Biochemist: The target is a bacterial CdiA-CT RNase A domain-containing protein from Acidobacteriota: MRLSTTPAVLLLALGGLVACQPPGSSGASAAAPPQSERSGASSAAGPARDLSQDEAAGGHILRKHVGRTDDELLERLDHERNISGASTYTDRTTAERVVGAAIARSQDRIQHWLNRSGGHPNLVLDYDSDHPIGRTINRGESLSRPCSHALVVLKYDPPSGYYVLTSYPECR

The starting nanobody, numbered sequentially, is: EVQLVESGGGLVQAGGSLRLSCAASGSSVSTNQVGWYRQAPGKQRVVVASINSKGNTDYSNSVKGRFTISRDNAKNTVYLQMNSLKPEDTAVYYCWLLDSGADIYWGQGTQVTVSS

Backbone model:
Amino acid sequence: MRLSTTPAVLLLALGGLVACQPPGSSGASAAAPPQSERSGASSAAGPARDLSQDEAAGGHILRKHVGRTDDELLERLDHERNISGASTYTDRTTAERVVGAAIARSQDRIQHWLNRSGGHPNLVLDYDSDHPIGRTINRGESLSRPCSHALVVLKYDPPSGYYVLTSYPECR
Amino acid sequence: EVQLVESGGGLVQAGGSLRLSCAASGSSVSTNQVGWYRQAPGKQRVVVASINSKGNTDYSNSVKGRFTISRDNAKNTVYLQMNSLKPEDTAVYYCWLLDSGADIYWGQGTQVTVSS
């Protein structure tokens, strides 16, 4: 038993290791305000999203929006004349955590979207973090600024449901 | 570069109507997904409505049945017809466009104020 407390007490054993969830299943039990768009924990609710699977399905996050330097963001603005800003998540771990949290927070909206009859326009989710998750340079600016807001775009993809088409920090 | 310019906002009494317009340049509303979102003071931005290149629409539950998104491809313009307006609809309304490269573009916004 890794719970090495001593007392011969058997623990209770048993009493101590309670569990997988006594302190709680994490966000689930603590999170539930009664609203249709639940906010989970502000930073790490739900499982992180494996964005390599989304990239293989057609997503654009890892190659465009992860770990870019300010010089790379400026280069993108110079090369892609039609975009109004360039942004990046700090790193892949941050991108995957933020996308996973946005999906977990929005599960009711996603299920309603998946189950609608008729067509499925891409679903755009907003997510706010309580700390910076990346950076943005808007056209006409020369330095990036930190950003705590993200967009996540889901594309309908039966039979598996959806994949994440793109996601990036977005601040104006 | 892609530019989106919203217009048509203003002050209106509860129960009234407004029509917002979003003129696009540098990208086409006919081949991309376009839509509207709004941000009320002190609140997070929320998506209101969207329409994709095939004409399929999606609306938030709070506006469904009262708001209608449409577009005029010849004018490269997206509209939001807002009927039965409520004070809760008071916000800055932003047009957005999702292009084929998966980038989202936003307009400058137009203020809508619904008084009781």

Structural biologist: Every structure and binding outcome here is computed, not measured.

Biochemist: What does S50→W/N52→L do in the binder's CDR2?

Structural biologist: N52 rests against target P121, which S50 only grazes. The pair is predicted to be very harmful. No reliable binding pose emerges, perhaps because tryptophan crowds the proline.

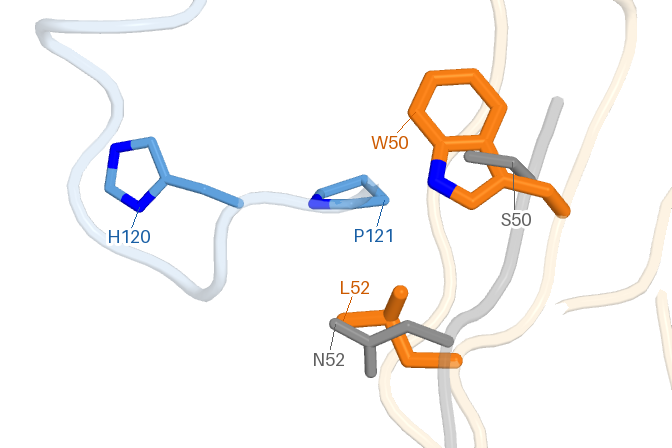
S50→W/N52→L beside target H120 and P121, with old side chains gray, new ones orange and target residues blue. The close-ups each come from a single predicted structure, whose polar contacts are dashed; the text goes by what most predictions agree on, which may be fewer bonds.

Biochemist: And Q33→E/A102→Y?

Structural biologist: Q33, in CDR1, contacts target P121 and hydrogen-bonds to N122's backbone and side chain. A102, in CDR3, touches target H60, L165 and T166. This is predicted to be severely harmful. New contacts are uncertain, but glutamate cannot donate hydrogen bonds as glutamine does, which may matter.

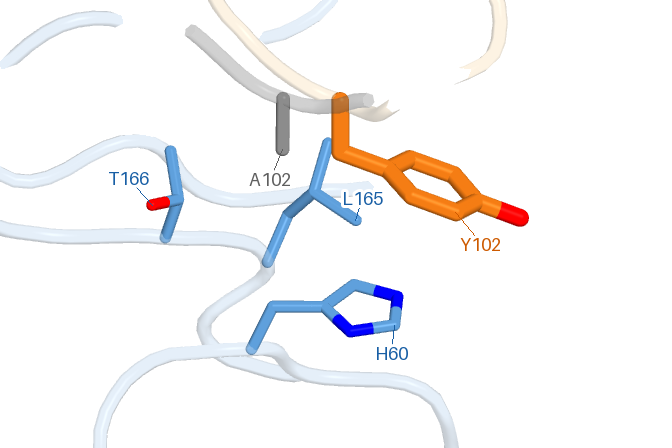
A102→Y near target H60, L165 and T166.

Biochemist: What about L98→Y/A102→N?

Structural biologist: L98 lies against target N122, and A102 against H60, L165 and T166. The prediction is strongly harmful, with no dependable pose. Both side chains grow, so crowding is plausible.

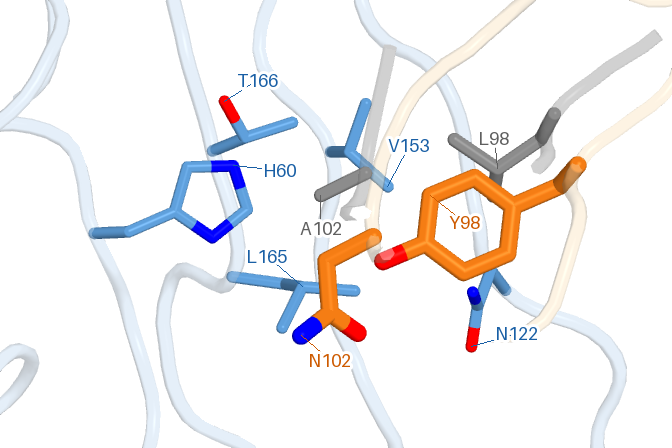
L98→Y/A102→N among target H60, N122, V153, L165 and T166.

Biochemist: How does Q33→T/S50→V fare?

Structural biologist: Q33 hydrogen-bonds to target N122, while S50 skims P121. Together the changes are predicted to be very harmful. Threonine may be too short to reach N122.

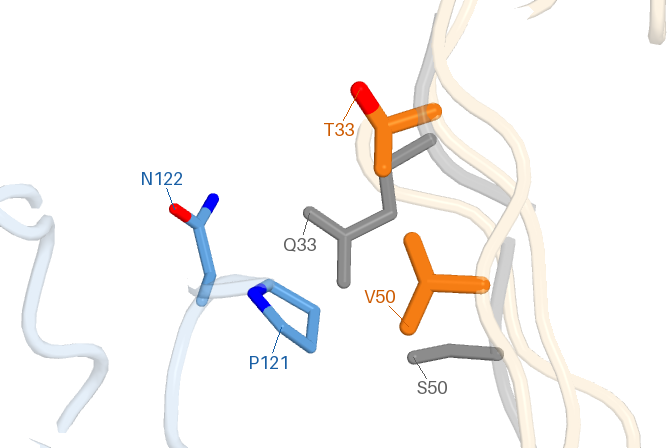
Q33→T/S50→V beside target P121 and N122.

Biochemist: And L98→H/Y105→W?

Structural biologist: L98 meets target N122, and Y105 leans on target N82 and I83. This round comes out as highly harmful in prediction. Without a trustworthy pose, contacts cannot explain why.

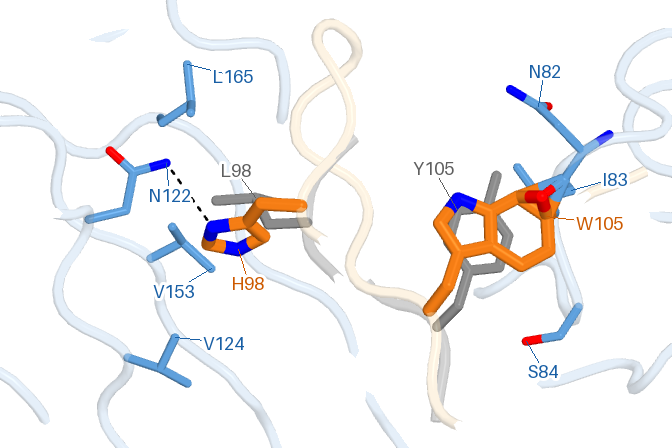
L98→H/Y105→W near target N82, I83 and N122.

Biochemist: What happens with N52→S/A102→W?

Structural biologist: N52 touches target P121, and A102 the patch around T166. The pair is predicted to be harmful, though less so than the earlier pairs. The pose is uncertain; tryptophan may fit that patch poorly.

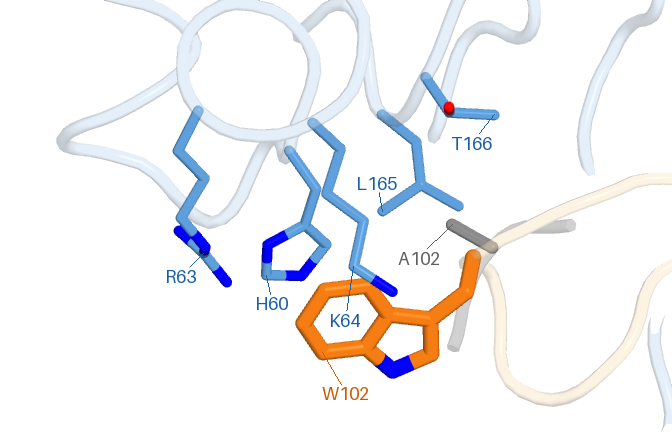
A102→W near target H60, L165 and T166.

Biochemist: And Q33→L/T57→Y?

Structural biologist: Q33 hydrogen-bonds to target N122, and T57's backbone to target R116. The predicted effect is very harmful. Leucine cannot make glutamine's side-chain hydrogen bonds, a possible cause.

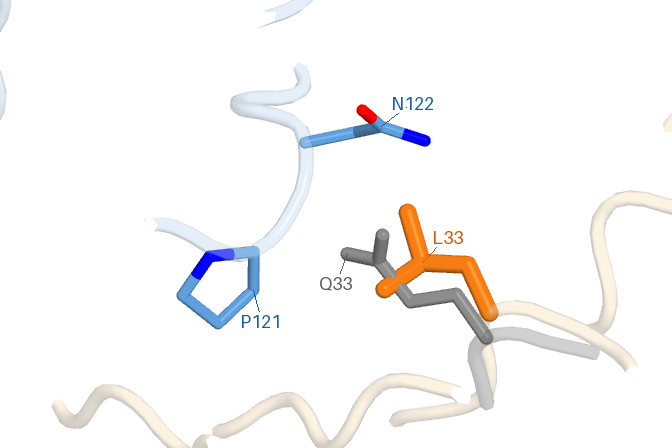
Q33→L overlaid on the earlier pose, with target P121 and N122.

Biochemist: What of D58→Y/D103→I?

Structural biologist: D58 forms a salt bridge with target R116 and touches P121. D103 pairs with target R76, near the like-charged E80. Replacing both is predicted to be severely harmful. Isoleucine might leave R76 without a polar partner, though neither change is isolated.

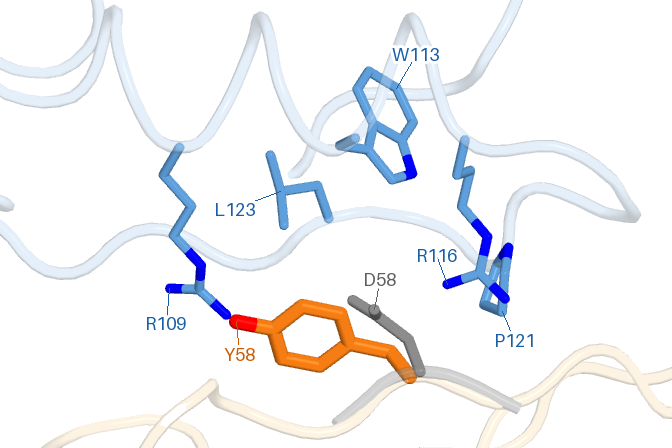
D58→Y on the earlier pose, near target W113, R116 and P121.

Biochemist: And N56→Y/G101→Y?

Structural biologist: N56 contacts target G119 and P121, while G101 brushes target H60 and K64. This is predicted to be harmful. No pose is convincing; perhaps the rings need more room than these sites offer.

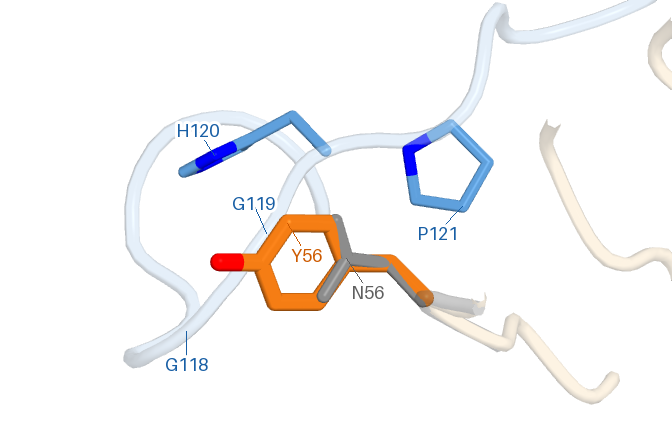
N56→Y on the earlier pose, beside target G119 and P121.

Biochemist: How about D58→V/D99→N?

Structural biologist: D58 meets target R116 and P121, whereas binder D99 has no consistent target contact. The prediction is very harmful, for reasons the contacts leave open.

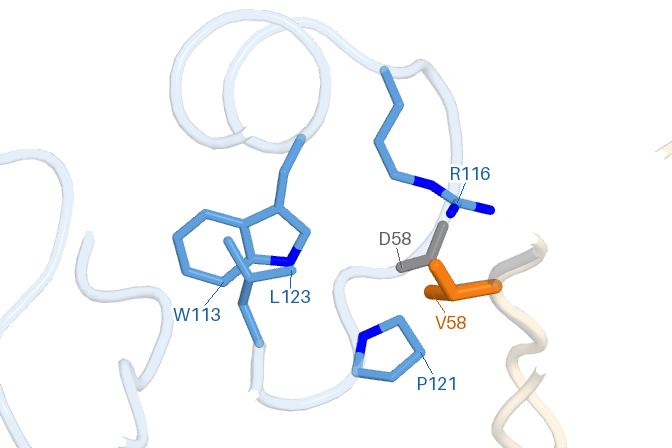
D58→V overlaid on the earlier pose, near target W113, R116 and P121.

Biochemist: And Q33→H/D103→E?

Structural biologist: Q33 hydrogen-bonds to target N122, and D103 pairs with target R76. These changes are predicted to be strongly harmful. Both residues stay polar, so reach and geometry may be the problem.

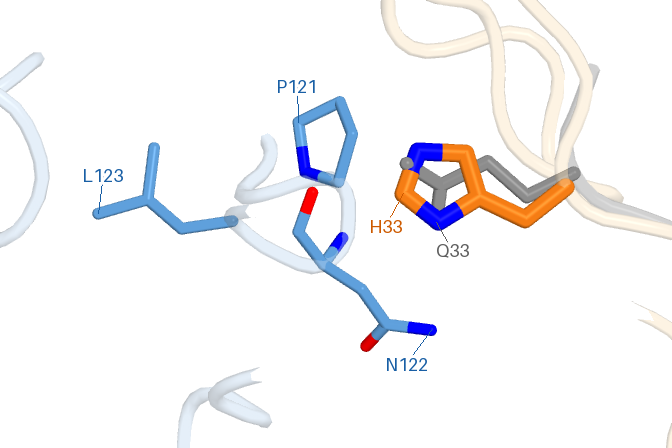
Q33→H on the earlier pose, with target P121, N122 and L123.

Biochemist: What does I104→F do alone?

Structural biologist: I104 sits against target V124, L151 and Y168, with a backbone hydrogen bond to Y168. The change is predicted to be helpful, and this variant replaces the starting sequence as the working design. F104 keeps those contacts, and binder D103 now touches target I83. The ring probably covers this hydrophobic strand surface better.

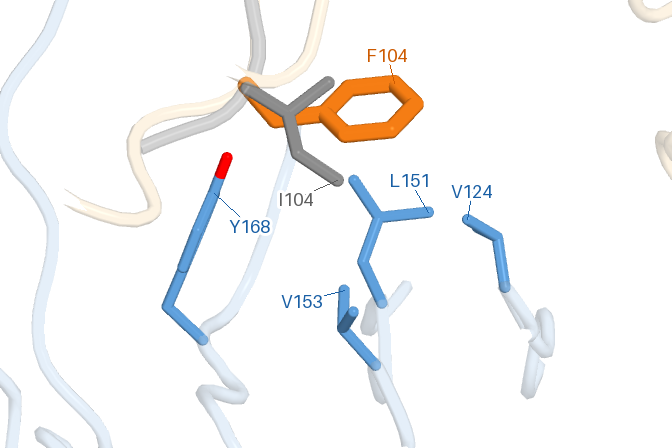
I104→F among target V124, L151, V153 and Y168.

Biochemist: From there, N56→T/F104→Y?

Structural biologist: N56 rests on target G119 and P121, and F104 on that hydrophobic surface. The pair is predicted to be very harmful, leaving no reliable pose. Burying tyrosine's hydroxyl could be costly, although threonine may contribute.

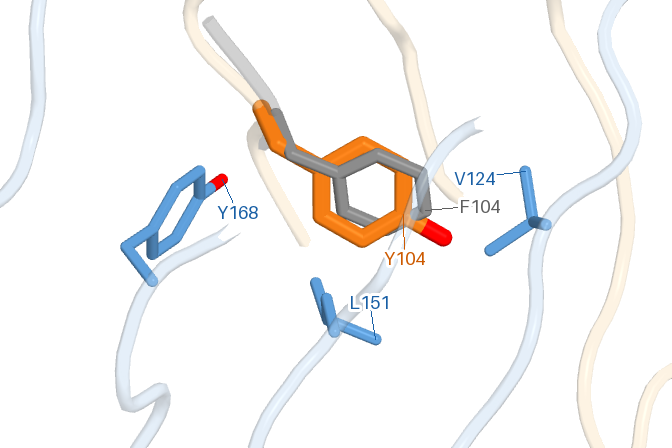
F104→Y on the earlier pose, with target V124, L151 and Y168.

Biochemist: And G26→R/Q33→N?

Structural biologist: G26 just reaches target N82, while Q33 hydrogen-bonds to target N122. The predicted result is highly harmful. Asparagine keeps the amide but is one carbon shorter, possibly too short for those bonds.

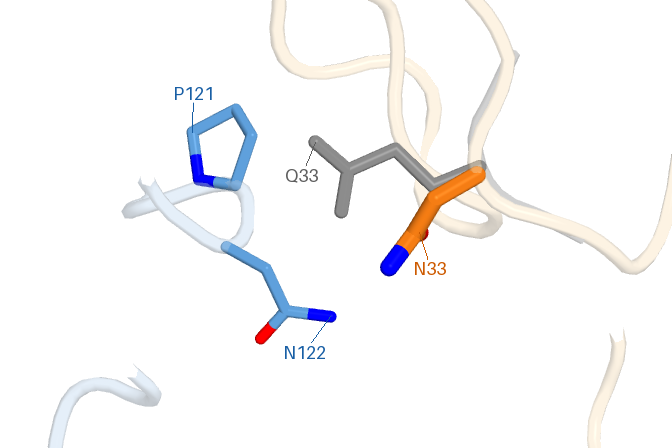
Q33→N overlaid on the earlier pose, beside target P121 and N122.

Biochemist: What about D58→L/A102→G?

Structural biologist: In the working design, D58 forms salt bridges with target R109 and R116, and A102 touches target L165 and T166. This pair is predicted to be helpful and is carried forward. L58 nestles against target W113, R116 and P121, while G102 only skims target H60, T166 and Y168. Target K64 loses a hydrogen bond to binder G101's backbone and a salt bridge to binder D103. Nonpolar packing may outweigh the lost bonds, or glycine may let CDR3 relax.

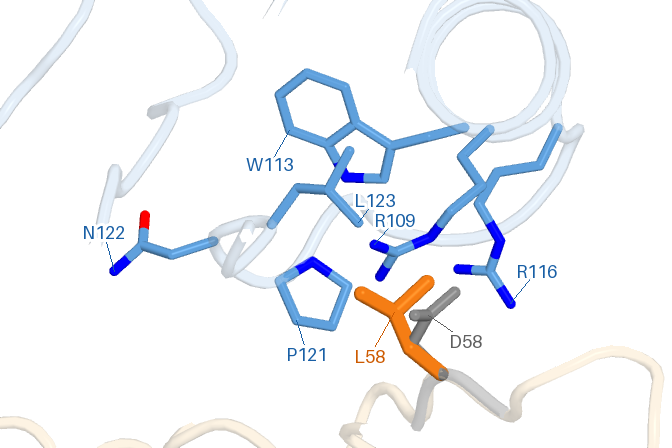
D58→L among target R109, W113, R116 and P121.

Biochemist: And N56→D/D103→N?

Structural biologist: N56 contacts target G119 and P121. D103 pairs with target R76 and touches I83, close to E80. The prediction is helpful, so both changes join the working design. D56 keeps the same contacts, while N103 hydrogen-bonds to R76 and still touches I83. Binder L98 gains contact with target V153, though binder R45 loses its hydrogen bond to target H149, and F104 its contact with target V124. Relieving repulsion from E80 is a plausible reason, but the changes cannot be separated.

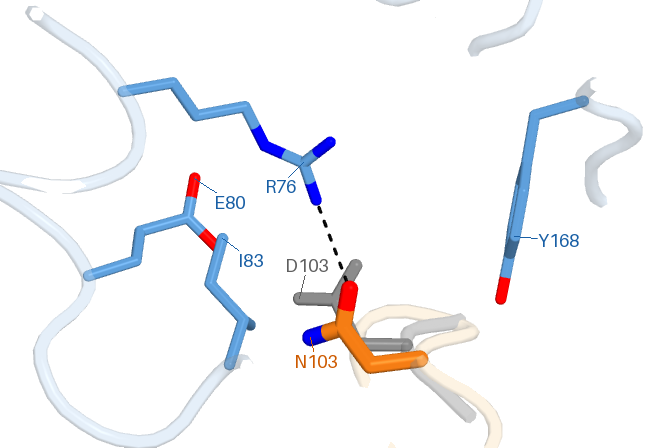
D103→N near target R76, E80 and I83.

Biochemist: How does N52→F/T57→W do?

Structural biologist: N52 lies against target P121, and T57's backbone hydrogen-bonds to target R116. This is predicted to be very harmful. The pose becomes uncertain, perhaps because large rings crowd that target loop.

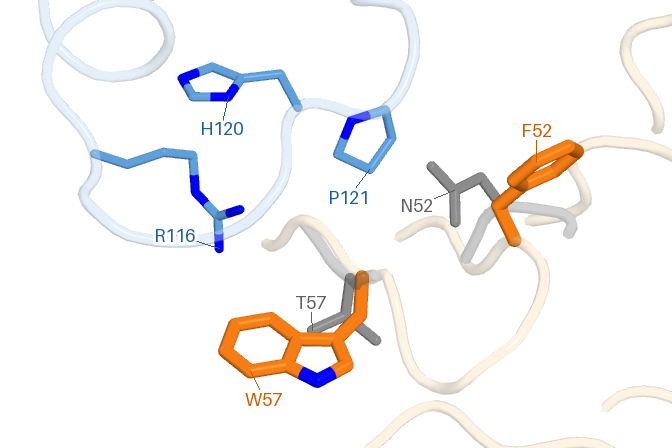
N52→F/T57→W on the earlier pose, with target R116, H120 and P121.

Biochemist: And L98→F?

Structural biologist: L98 touches target N122 and V153. On its own, this change is predicted to be severely harmful, with no dependable pose. Together with the tyrosine and histidine rounds, it suggests that rings fit poorly here.

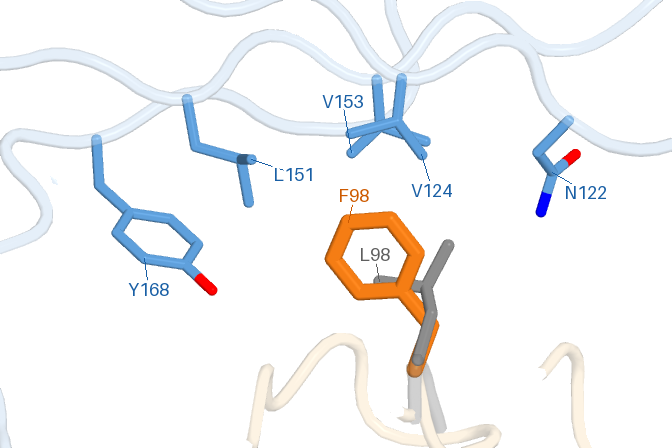
L98→F on the earlier pose, near target N122, V124 and V153.

Biochemist: Which design is best overall?

Structural biologist: The one carrying N56→D/D58→L/A102→G/D103→N/I104→F, predicted to be far better than the start: EVQLVESGGGLVQAGGSLRLSCAASGSSVSTNQVGWYRQAPGKQRVVVASINSKGDTLYSNSVKGRFTISRDNAKNTVYLQMNSLKPEDTAVYYCWLLDSGGNFYWGQGTQVTVSS

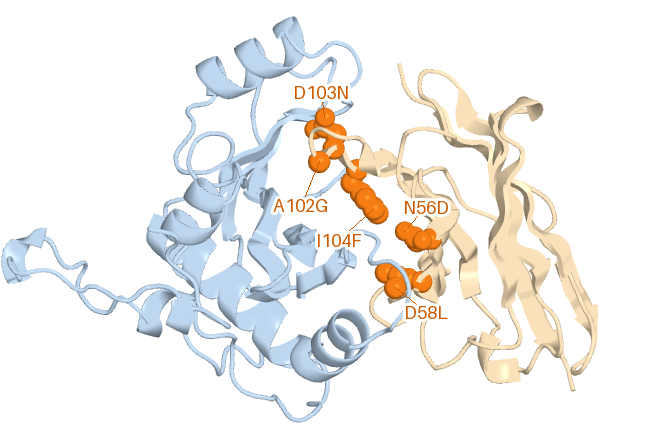
The final complex, with the target pale blue, the binder pale orange and changed side chains as orange spheres.

Biochemist: What does this target want from a binder?

Structural biologist: The predictions favor phenylalanine at binder position 104, against target L151, the only gain traced to a single change. From paired changes, they favor leucine at 58 against target W113, R116 and P121, glycine at 102, a neutral amide at 103 near target R76 and E80, and aspartate at 56.

They also favor keeping binder Q33 for hydrogen bonds to target N122, and an aliphatic L98 beside target V153. The framework contributes too, though it was never varied: binder R45 forms salt bridges with target D126 and E170, while binder Q44 and W106 hydrogen-bond to target D128 and E170, respectively.

The clearest thing to avoid is phenylalanine at 98. Less certainly, since these came in pairs, the predictions disfavor replacing Q33, putting tyrosine at 104, and adding bulky rings in CDR2 or at 101 and 102.